# Designing a minibinder against a RusA family endodeoxyribonuclease

The target is a RusA family crossover junction endodeoxyribonuclease from Corynebacterium, possibly a single domain of it.

Target sequence: MTTFFIPGHPRPQGSKRHVGNGRMIESSKHLKPWRDKCIQVMRLQNKREPINAPVKVTAEFVMPRPKRIVNPYPYQGDLDKLQRCMGDAMEQAGVLTNDSRIVRWIADKRYAHPDEQPGAHIHITQIVA

Starting binder: NEQREPYKASIKELEEVLKNPKALKKFAKENKKDKFFASMGKKKLTKKKKAFFKEIIKPLKKLV

Computed backbone of the complex, before any changes:
Amino acid sequence: MTTFFIPGHPRPQGSKRHVGNGRMIESSKHLKPWRDKCIQVMRLQNKREPINAPVKVTAEFVMPRPKRIVNPYPYQGDLDKLQRCMGDAMEQAGVLTNDSRIVRWIADKRYAHPDEQPGAHIHITQIVA
Amino acid sequence: NEQREPYKASIKELEEVLKNPKALKKFAKENKKDKFFASMGKKKLTKKKKAFFKEIIKPLKKLV
């Protein structure tokens, strides 16, 4: 079992927008800094060779708490796109040989409690046959 | 509670990298595929790179 915490504001991957002339770009300028941080933090904390076997990933995405809670859950930042960023980061960081090894996700998105650090809590467990 | 031990170990290692030039060089060598980390072994840590480690360490300390 491998455990990481990446502090910050989780950002979605895969949102695109057109900028004219048929060009497409990533819709959020915040994605690359967040994804780079995920990769770097995982490289810092990972002590294992890349896993080349089926895994379950449990992810808790803790979004920054607003001054006033209007909705009980953070709606901005699609959960599946947060997962996509994290899967790419695991592969790029050498935690997994390939994100296709993720055969089970358990993922949640929520606001931080008061004084709680926003970020992503990640737990990786190999699936035993 | 079972999650605290990996965080404690990470804090200790990251603080050692910040304090000890030999530990920093070893870390940079082990992570030479990452240009950000690899460059740390050839130069003194910049304020920005030190801030990166501290940004990771501080939240981990709150979790333990």

All structures and changes in binding described here are computed predictions, and none has been checked by measurement.

Trial 1. E55L, in the binder's fourth helix, gives a predicted loss against the starting design, our first baseline. Binder Glu55 forms a salt bridge with Lys37 on a target helix. Leucine has no charge to pair with that lysine, which may explain the loss, though the variant cannot be placed reliably on the target. Glu55 stays.

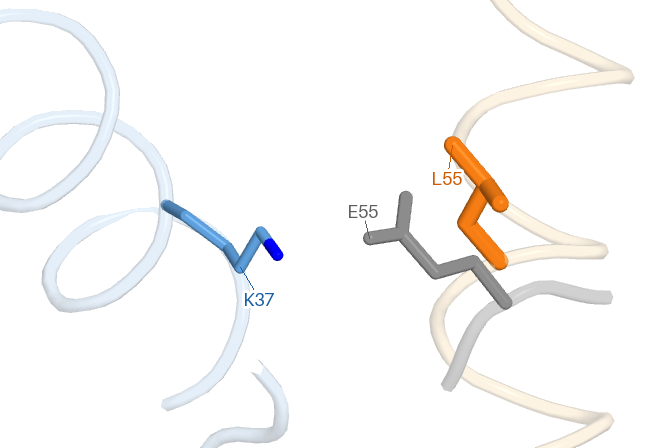
E55L beside target Lys37, with the old side chain in gray, the new one in orange and the target in blue. Each close-up shows one of several predicted models, with close polar atoms joined by dashes; the text goes by what most predictions agree on, which may be fewer bonds.

Trial 2. L14I, in the binder's first helix, is predicted to strengthen binding. Leucine and isoleucine both rest against target Leu44, but isoleucine branches closer to the backbone and may fit this hydrophobic spot better. Elsewhere, binder Phe52 picks up target Val41, while binder Gln3 leaves target His123. The variant becomes the baseline.

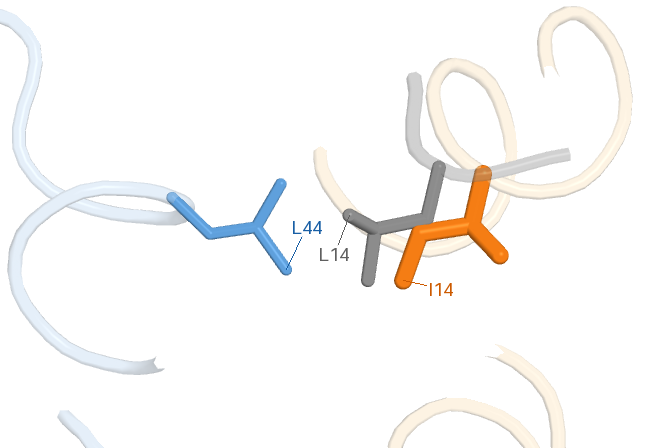
L14I beside target Leu44.

Trial 3. P6M, also in the first helix, is superior by the score. Binder Pro6 touches target Thr3, whereas the longer, flexible methionine covers both Thr2 and Thr3 on that strand. Binder Gln3 also settles against target Thr3. Wider packing is a likely cause, and removing a proline may help the helix. Met6 is carried forward.

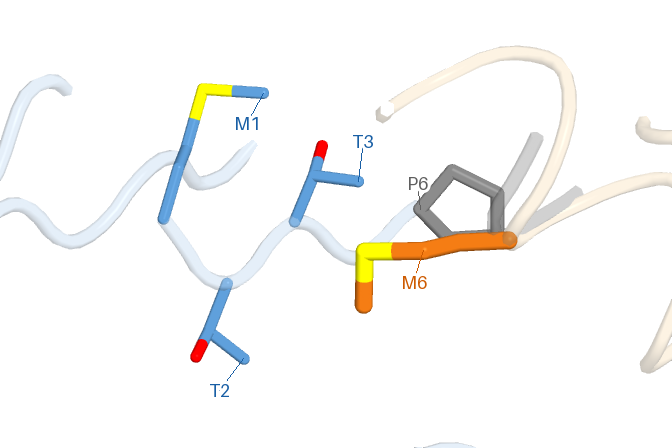
P6M with target Met1, Thr2 and Thr3.

Trial 4. E2R, Y7P and E13R together produce a large predicted loss. In the baseline's first helix, Glu2 lies against target Met1, Tyr7 hydrogen-bonds to target Thr3 and packs against Thr3 and Phe4, and Glu13 pairs with target Lys47. The variant has no dependable bound model. Proline could distort the helix and Arg13 could repel the lysine, but the blame cannot be divided. All three replacements are dropped.

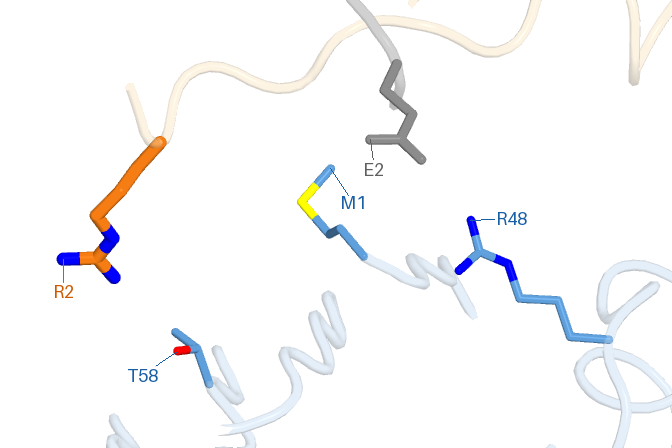
E2R, with the variant overlaid on the earlier design's pose, and target Met1, Arg48 and Thr58.

Trial 5. L60T, in the fourth helix, leaves predicted binding about the same. Binder Leu60 only grazes target Phe5 and Gln45, while threonine hydrogen-bonds to Gln45. Meanwhile binder Met6 moves from target Thr2 and Thr3 to Asn46 and Lys47, and binder Tyr7 shifts its hydrogen bond to the backbone of target Thr3. These changes may cancel out. The baseline keeps Leu60.

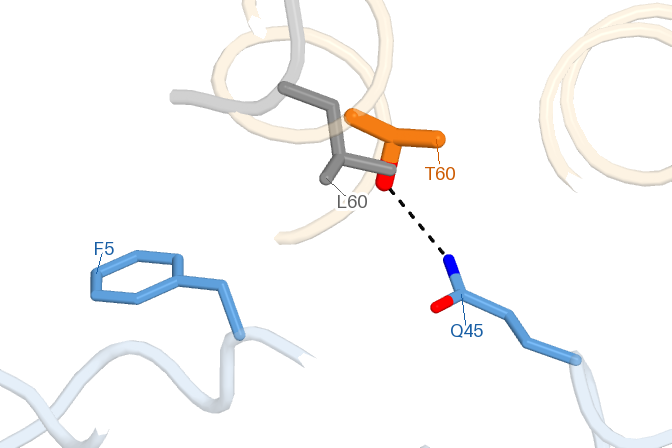
L60T with target Phe5 and Gln45.

Trial 6. D34N, in the loop between the binder's second and third helices, is inferior by the score. Binder Asp34 both packs against target Arg43 and forms a salt bridge with it. Asparagine keeps the packing but gives up the charge pair with nothing in return, a plausible reason for the loss. Binder Phe37 also loses target Leu44. The replacement is discarded.

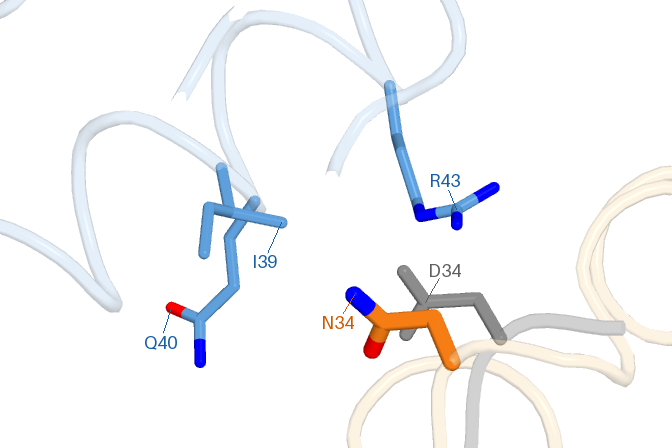
D34N with target Ile39, Gln40 and Arg43.

Trial 7. L60E is predicted to weaken binding greatly. The binder's leucine has only marginal contact with target Phe5 and Gln45, and the glutamate variant finds no convincing placement. Since neutral threonine is tolerated here, the trouble may be a charge in a partly sheltered position. Leu60 remains.

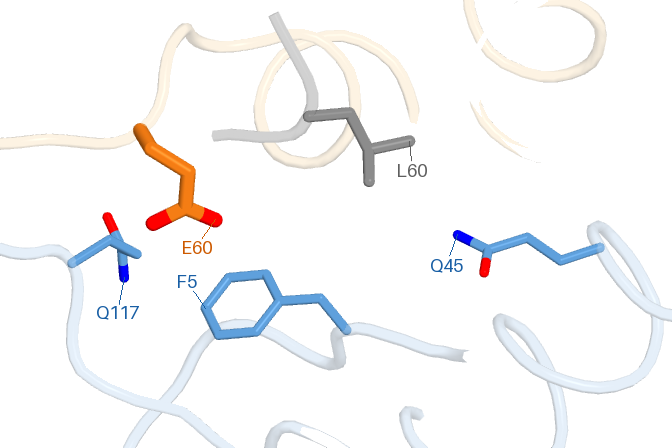
L60E, with the variant overlaid on the earlier design's pose, and target Phe5, Gln45 and Gln117.

Trial 8. L63R, near the end of the fourth helix, brings a large predicted loss. Binder Leu63 lies across Phe5 and His121 on the target's strands, and arginine retains only His121. Binder Met6 and Tyr7 also lose contacts with the target's first strand. A long, charged side chain seems a poor substitute for leucine against the phenylalanine ring, and the baseline stands.

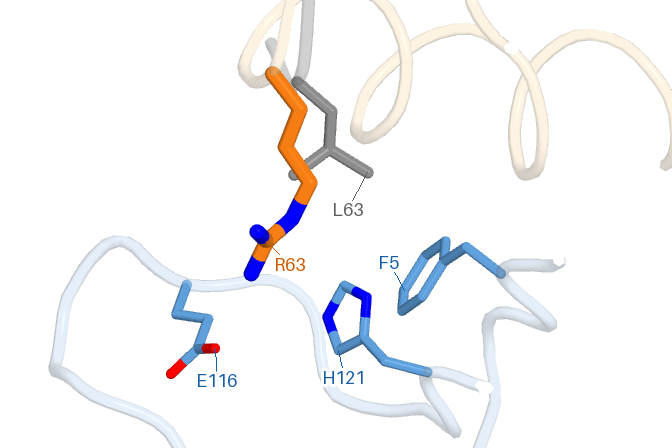
L63R with target Phe5, Glu116 and His121.

Trial 9. The combination of F37N, E55D and L60V is far inferior by the score, and its position on the target is uncertain. In the baseline, Phe37 of the third helix covers target Gln40, Arg43 and Leu44, Glu55 reaches target Pro7 and Lys37, and Leu60 makes little contact. Every replacement shortens a side chain and could leave a gap, but none is tested alone. None is kept.

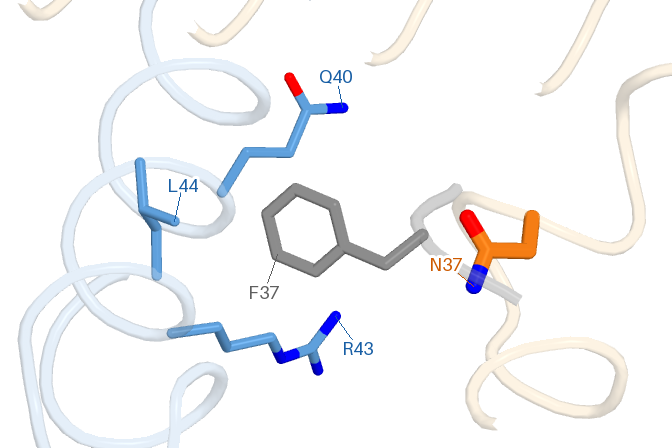
F37N, with the variant overlaid on the earlier design's pose, and target Gln40, Arg43 and Leu44.

Trial 10. P59E, in the fourth helix, yields a predicted gain. Glutamate touches the same target residues as proline: Phe5, Pro7 and Gln117. The benefit may therefore come from the backbone, since proline lacks the amide hydrogen that a regular helix uses. Binder Met6 gains target Met1, binder Tyr7 bonds to the backbone of target Phe4, and binder Phe52 gains target Leu44 as binder Phe37 loses it. This is the new baseline.

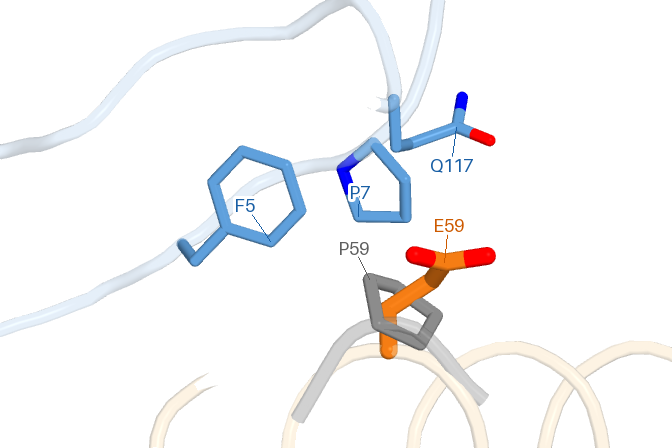
P59E with target Phe5, Pro7 and Gln117.

Trial 11. S10R, in the first helix, is predicted to weaken binding sharply. Binder Ser10 scarcely reaches target Gln45. Arginine packs against it and hydrogen-bonds to the backbones of target Thr3 and Gln45. However, binder Glu2 loses target Met1, and binder Tyr7 loses its hydrogen bonds to target Thr3 and Phe4. The bulky arginine may crowd its neighbors, so new contacts alone do not make an improvement. Ser10 stays.

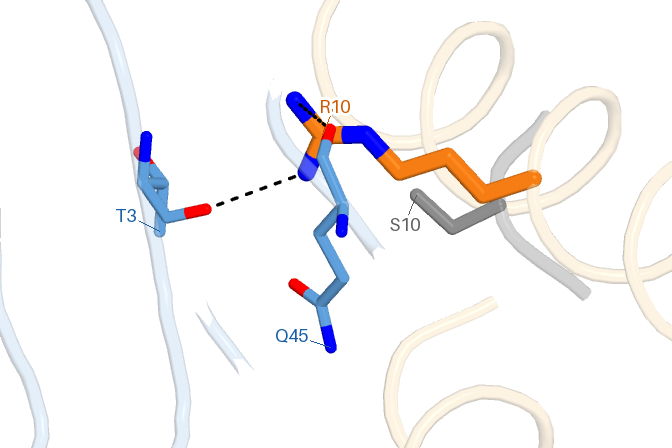
S10R with target Thr3 and Gln45.

Trial 12. With I56N, in the fourth helix, the predicted loss is large. Binder Ile56 sits against target Pro7, Val41 and Leu44, all nonpolar. No trustworthy complex emerges for the asparagine variant. In this baseline, a smaller, polar side chain may be unable to make up for the lost packing. Ile56 is retained.

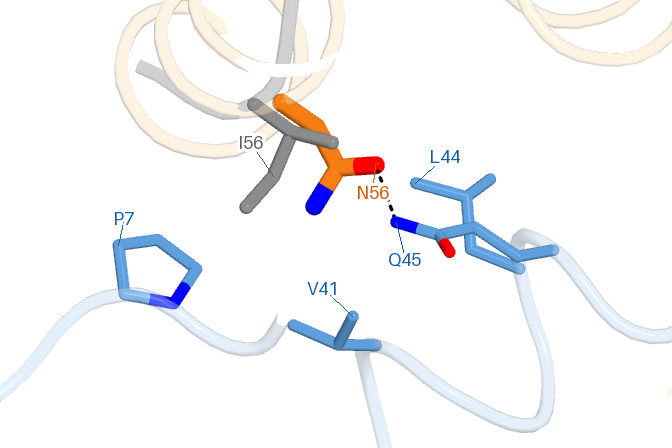
I56N with target Pro7, Val41, Leu44 and Gln45.

Trial 13. Y7H makes little difference to the score. Binder Tyr7 packs against and hydrogen-bonds to target Thr3 and Phe4, whereas histidine keeps only the packing on Thr3. The contacts do not explain why so little changes, but the result suggests that the tyrosine's hydrogen bonds are dispensable. The baseline keeps Tyr7.

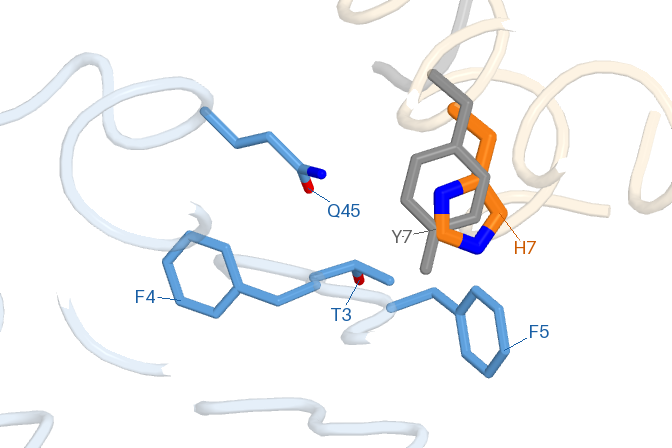
Y7H with target Thr3, Phe4, Phe5 and Gln45.

Trial 14. F52L, in the fourth helix, is far inferior by the score. The ring of binder Phe52 spans Gln40, Val41 and Leu44 on the target helix. Leucine is also hydrophobic, but it is smaller and lacks a flat face, so it may not fill the same space. The modelled binding arrangement becomes unreliable, and the replacement is dropped.

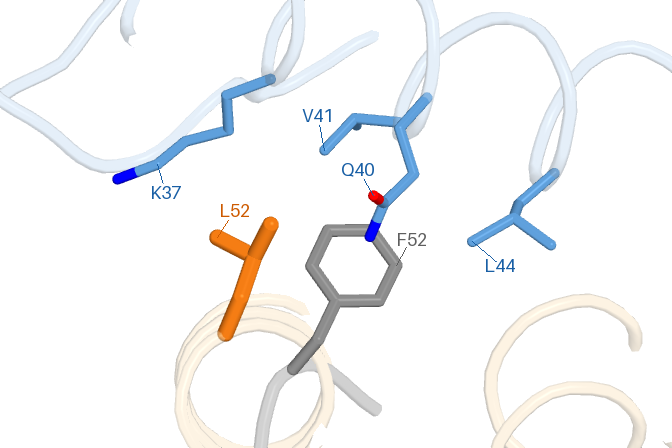
F52L with target Lys37, Gln40, Val41 and Leu44.

Trial 15. N31Q, in the second helix, results in a large predicted loss. Binder Asn31 only brushes target Arg43, and glutamine offers the same amide on a slightly longer arm. Yet the variant cannot be positioned with confidence. So faint a contact does not account for the outcome. Asn31 stays.

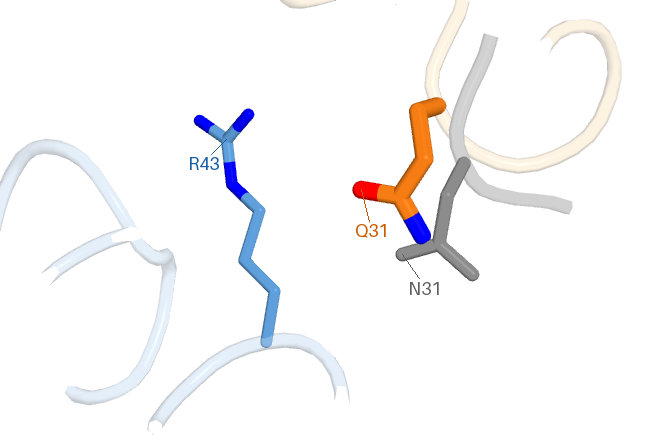
N31Q beside target Arg43.

Trial 16. F52I is predicted to weaken binding severely. As with leucine, removing the binder's ring from target Gln40, Val41 and Leu44 leaves no credible model of the complex. Both aliphatic replacements fare badly, which suggests that this position needs the size or shape of phenylalanine as well as its hydrophobicity. The baseline is unchanged.

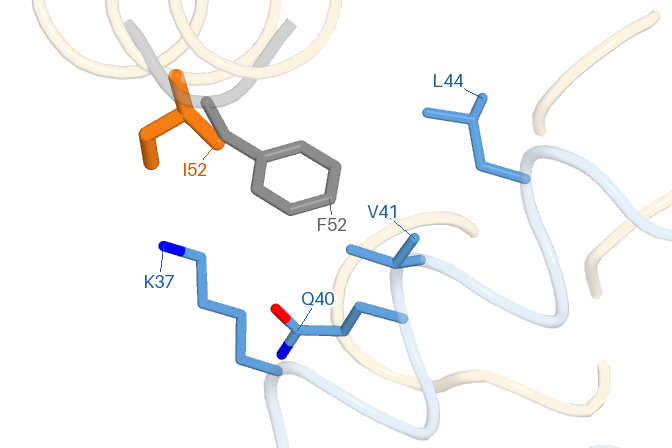
F52I, with the variant overlaid on the earlier design's pose, and target Lys37, Gln40, Val41 and Leu44.

Trial 17. D34F, K54R and E59A together give a predicted gain. Binder Phe34 gives up the salt bridge to target Arg43 but, unlike asparagine, spreads over target Ile39, Arg43 and Ala93. Binder position 54 has no lasting target contact with either side chain. Binder Ala59, well suited to a helix, keeps target Phe5 and Pro7 and releases Gln117. Binder Asn31 now hydrogen-bonds to target Arg43 and binder Phe37 packs against it, while binder Gln3 and Met6 lose target His123 and Met1, respectively. The wider hydrophobic patch is an attractive explanation, but no single replacement can be credited. All three enter the baseline.

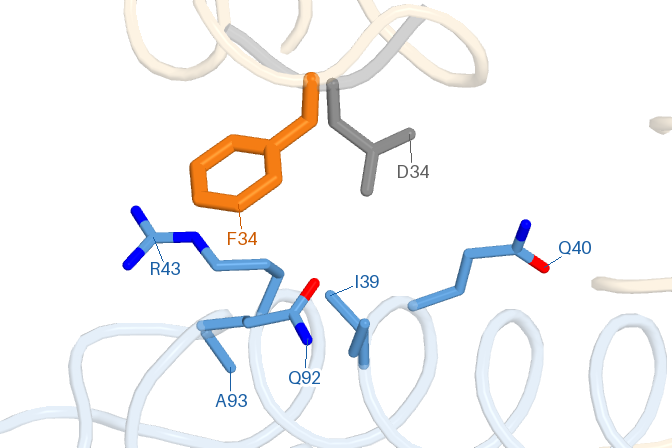
D34F with target Ile39, Gln40, Arg43, Gln92 and Ala93.

Trial 18. F37Y, in the third helix, incurs a large predicted loss. Binder Phe37 rests on target Gln40 and Arg43. Tyrosine instead packs against target Arg43 and Leu44 and hydrogen-bonds to their backbones. New contacts appear, including a salt bridge from binder Lys33 to target Glu49, but binder Phe34 loses target Ile39, and binder Gln3 and Asn31 lose their hydrogen bonds. Accommodating the hydroxyl seems to push the binder into a poorer fit. Phe37 is kept.

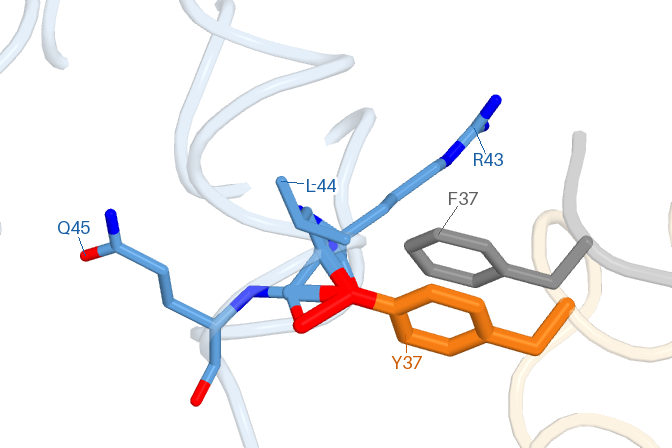
F37Y, with the old binder overlaid on the new pose, and target Arg43, Leu44 and Gln45.

Trial 19. I56N, made on the current baseline, leaves predicted binding essentially unchanged. Binder Asn56 gives up target Pro7 and Val41, holds Leu44 and hydrogen-bonds to Gln45. Contacts in the binder's first helix also rearrange, with Ser10 bonding to target Lys47. The same replacement is very costly in trial 12, so its effect appears to depend on the rest of the binder, perhaps on the extra packing at position 34. Ile56 remains.

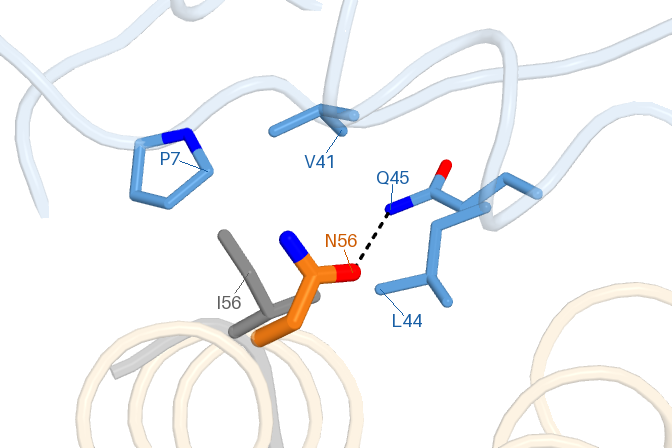
I56N with target Pro7, Val41, Leu44 and Gln45.

The best design overall comes from trial 17. It differs from the start by P6M, L14I, D34F, K54R and P59A, is far superior to it by the score, and has a confidently predicted interface.

Final binder: NEQREMYKASIKEIEEVLKNPKALKKFAKENKKFKFFASMGKKKLTKKKKAFFREIIKALKKLV

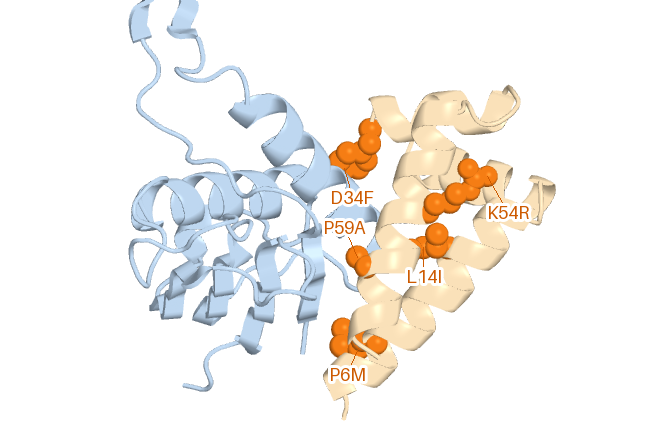
The final complex, with the target in pale blue, the binder in pale orange and the side chains that differ from the start as orange spheres.

The predictions favor a binder that covers the target helix from Ile39 to Leu44 with well-fitted hydrophobic side chains. Phenylalanine is preferred at binder positions 37 and 52, and isoleucine at 14. Binder Phe27, Phe36 and Phe53 complete this surface but are untested. Phenylalanine at binder position 34 extends it to target Ala93, although its support comes only from a combined trial. Isoleucine is the safer choice at binder position 56, where tolerance of asparagine depends on context.

Along the target's first strand, the predictions favor methionine at binder position 6, tyrosine or histidine at 7 and leucine at 63, with glutamate or alanine in place of proline at 59. Around the hydrophobic center, they support keeping binder Glu55 opposite target Lys37 and binder Asn31 beside target Arg43. Binder Glu13 pairs with target Lys47, but its value is not isolated.

The predictions disfavor smaller aliphatic side chains at binder position 52, tyrosine at 37, leucine at 55, asparagine at 34, glutamine at 31, arginine at 10 or 63, and glutamate at 60. Added hydrogen bonds bring no predicted benefit in these trials when they displace existing packing.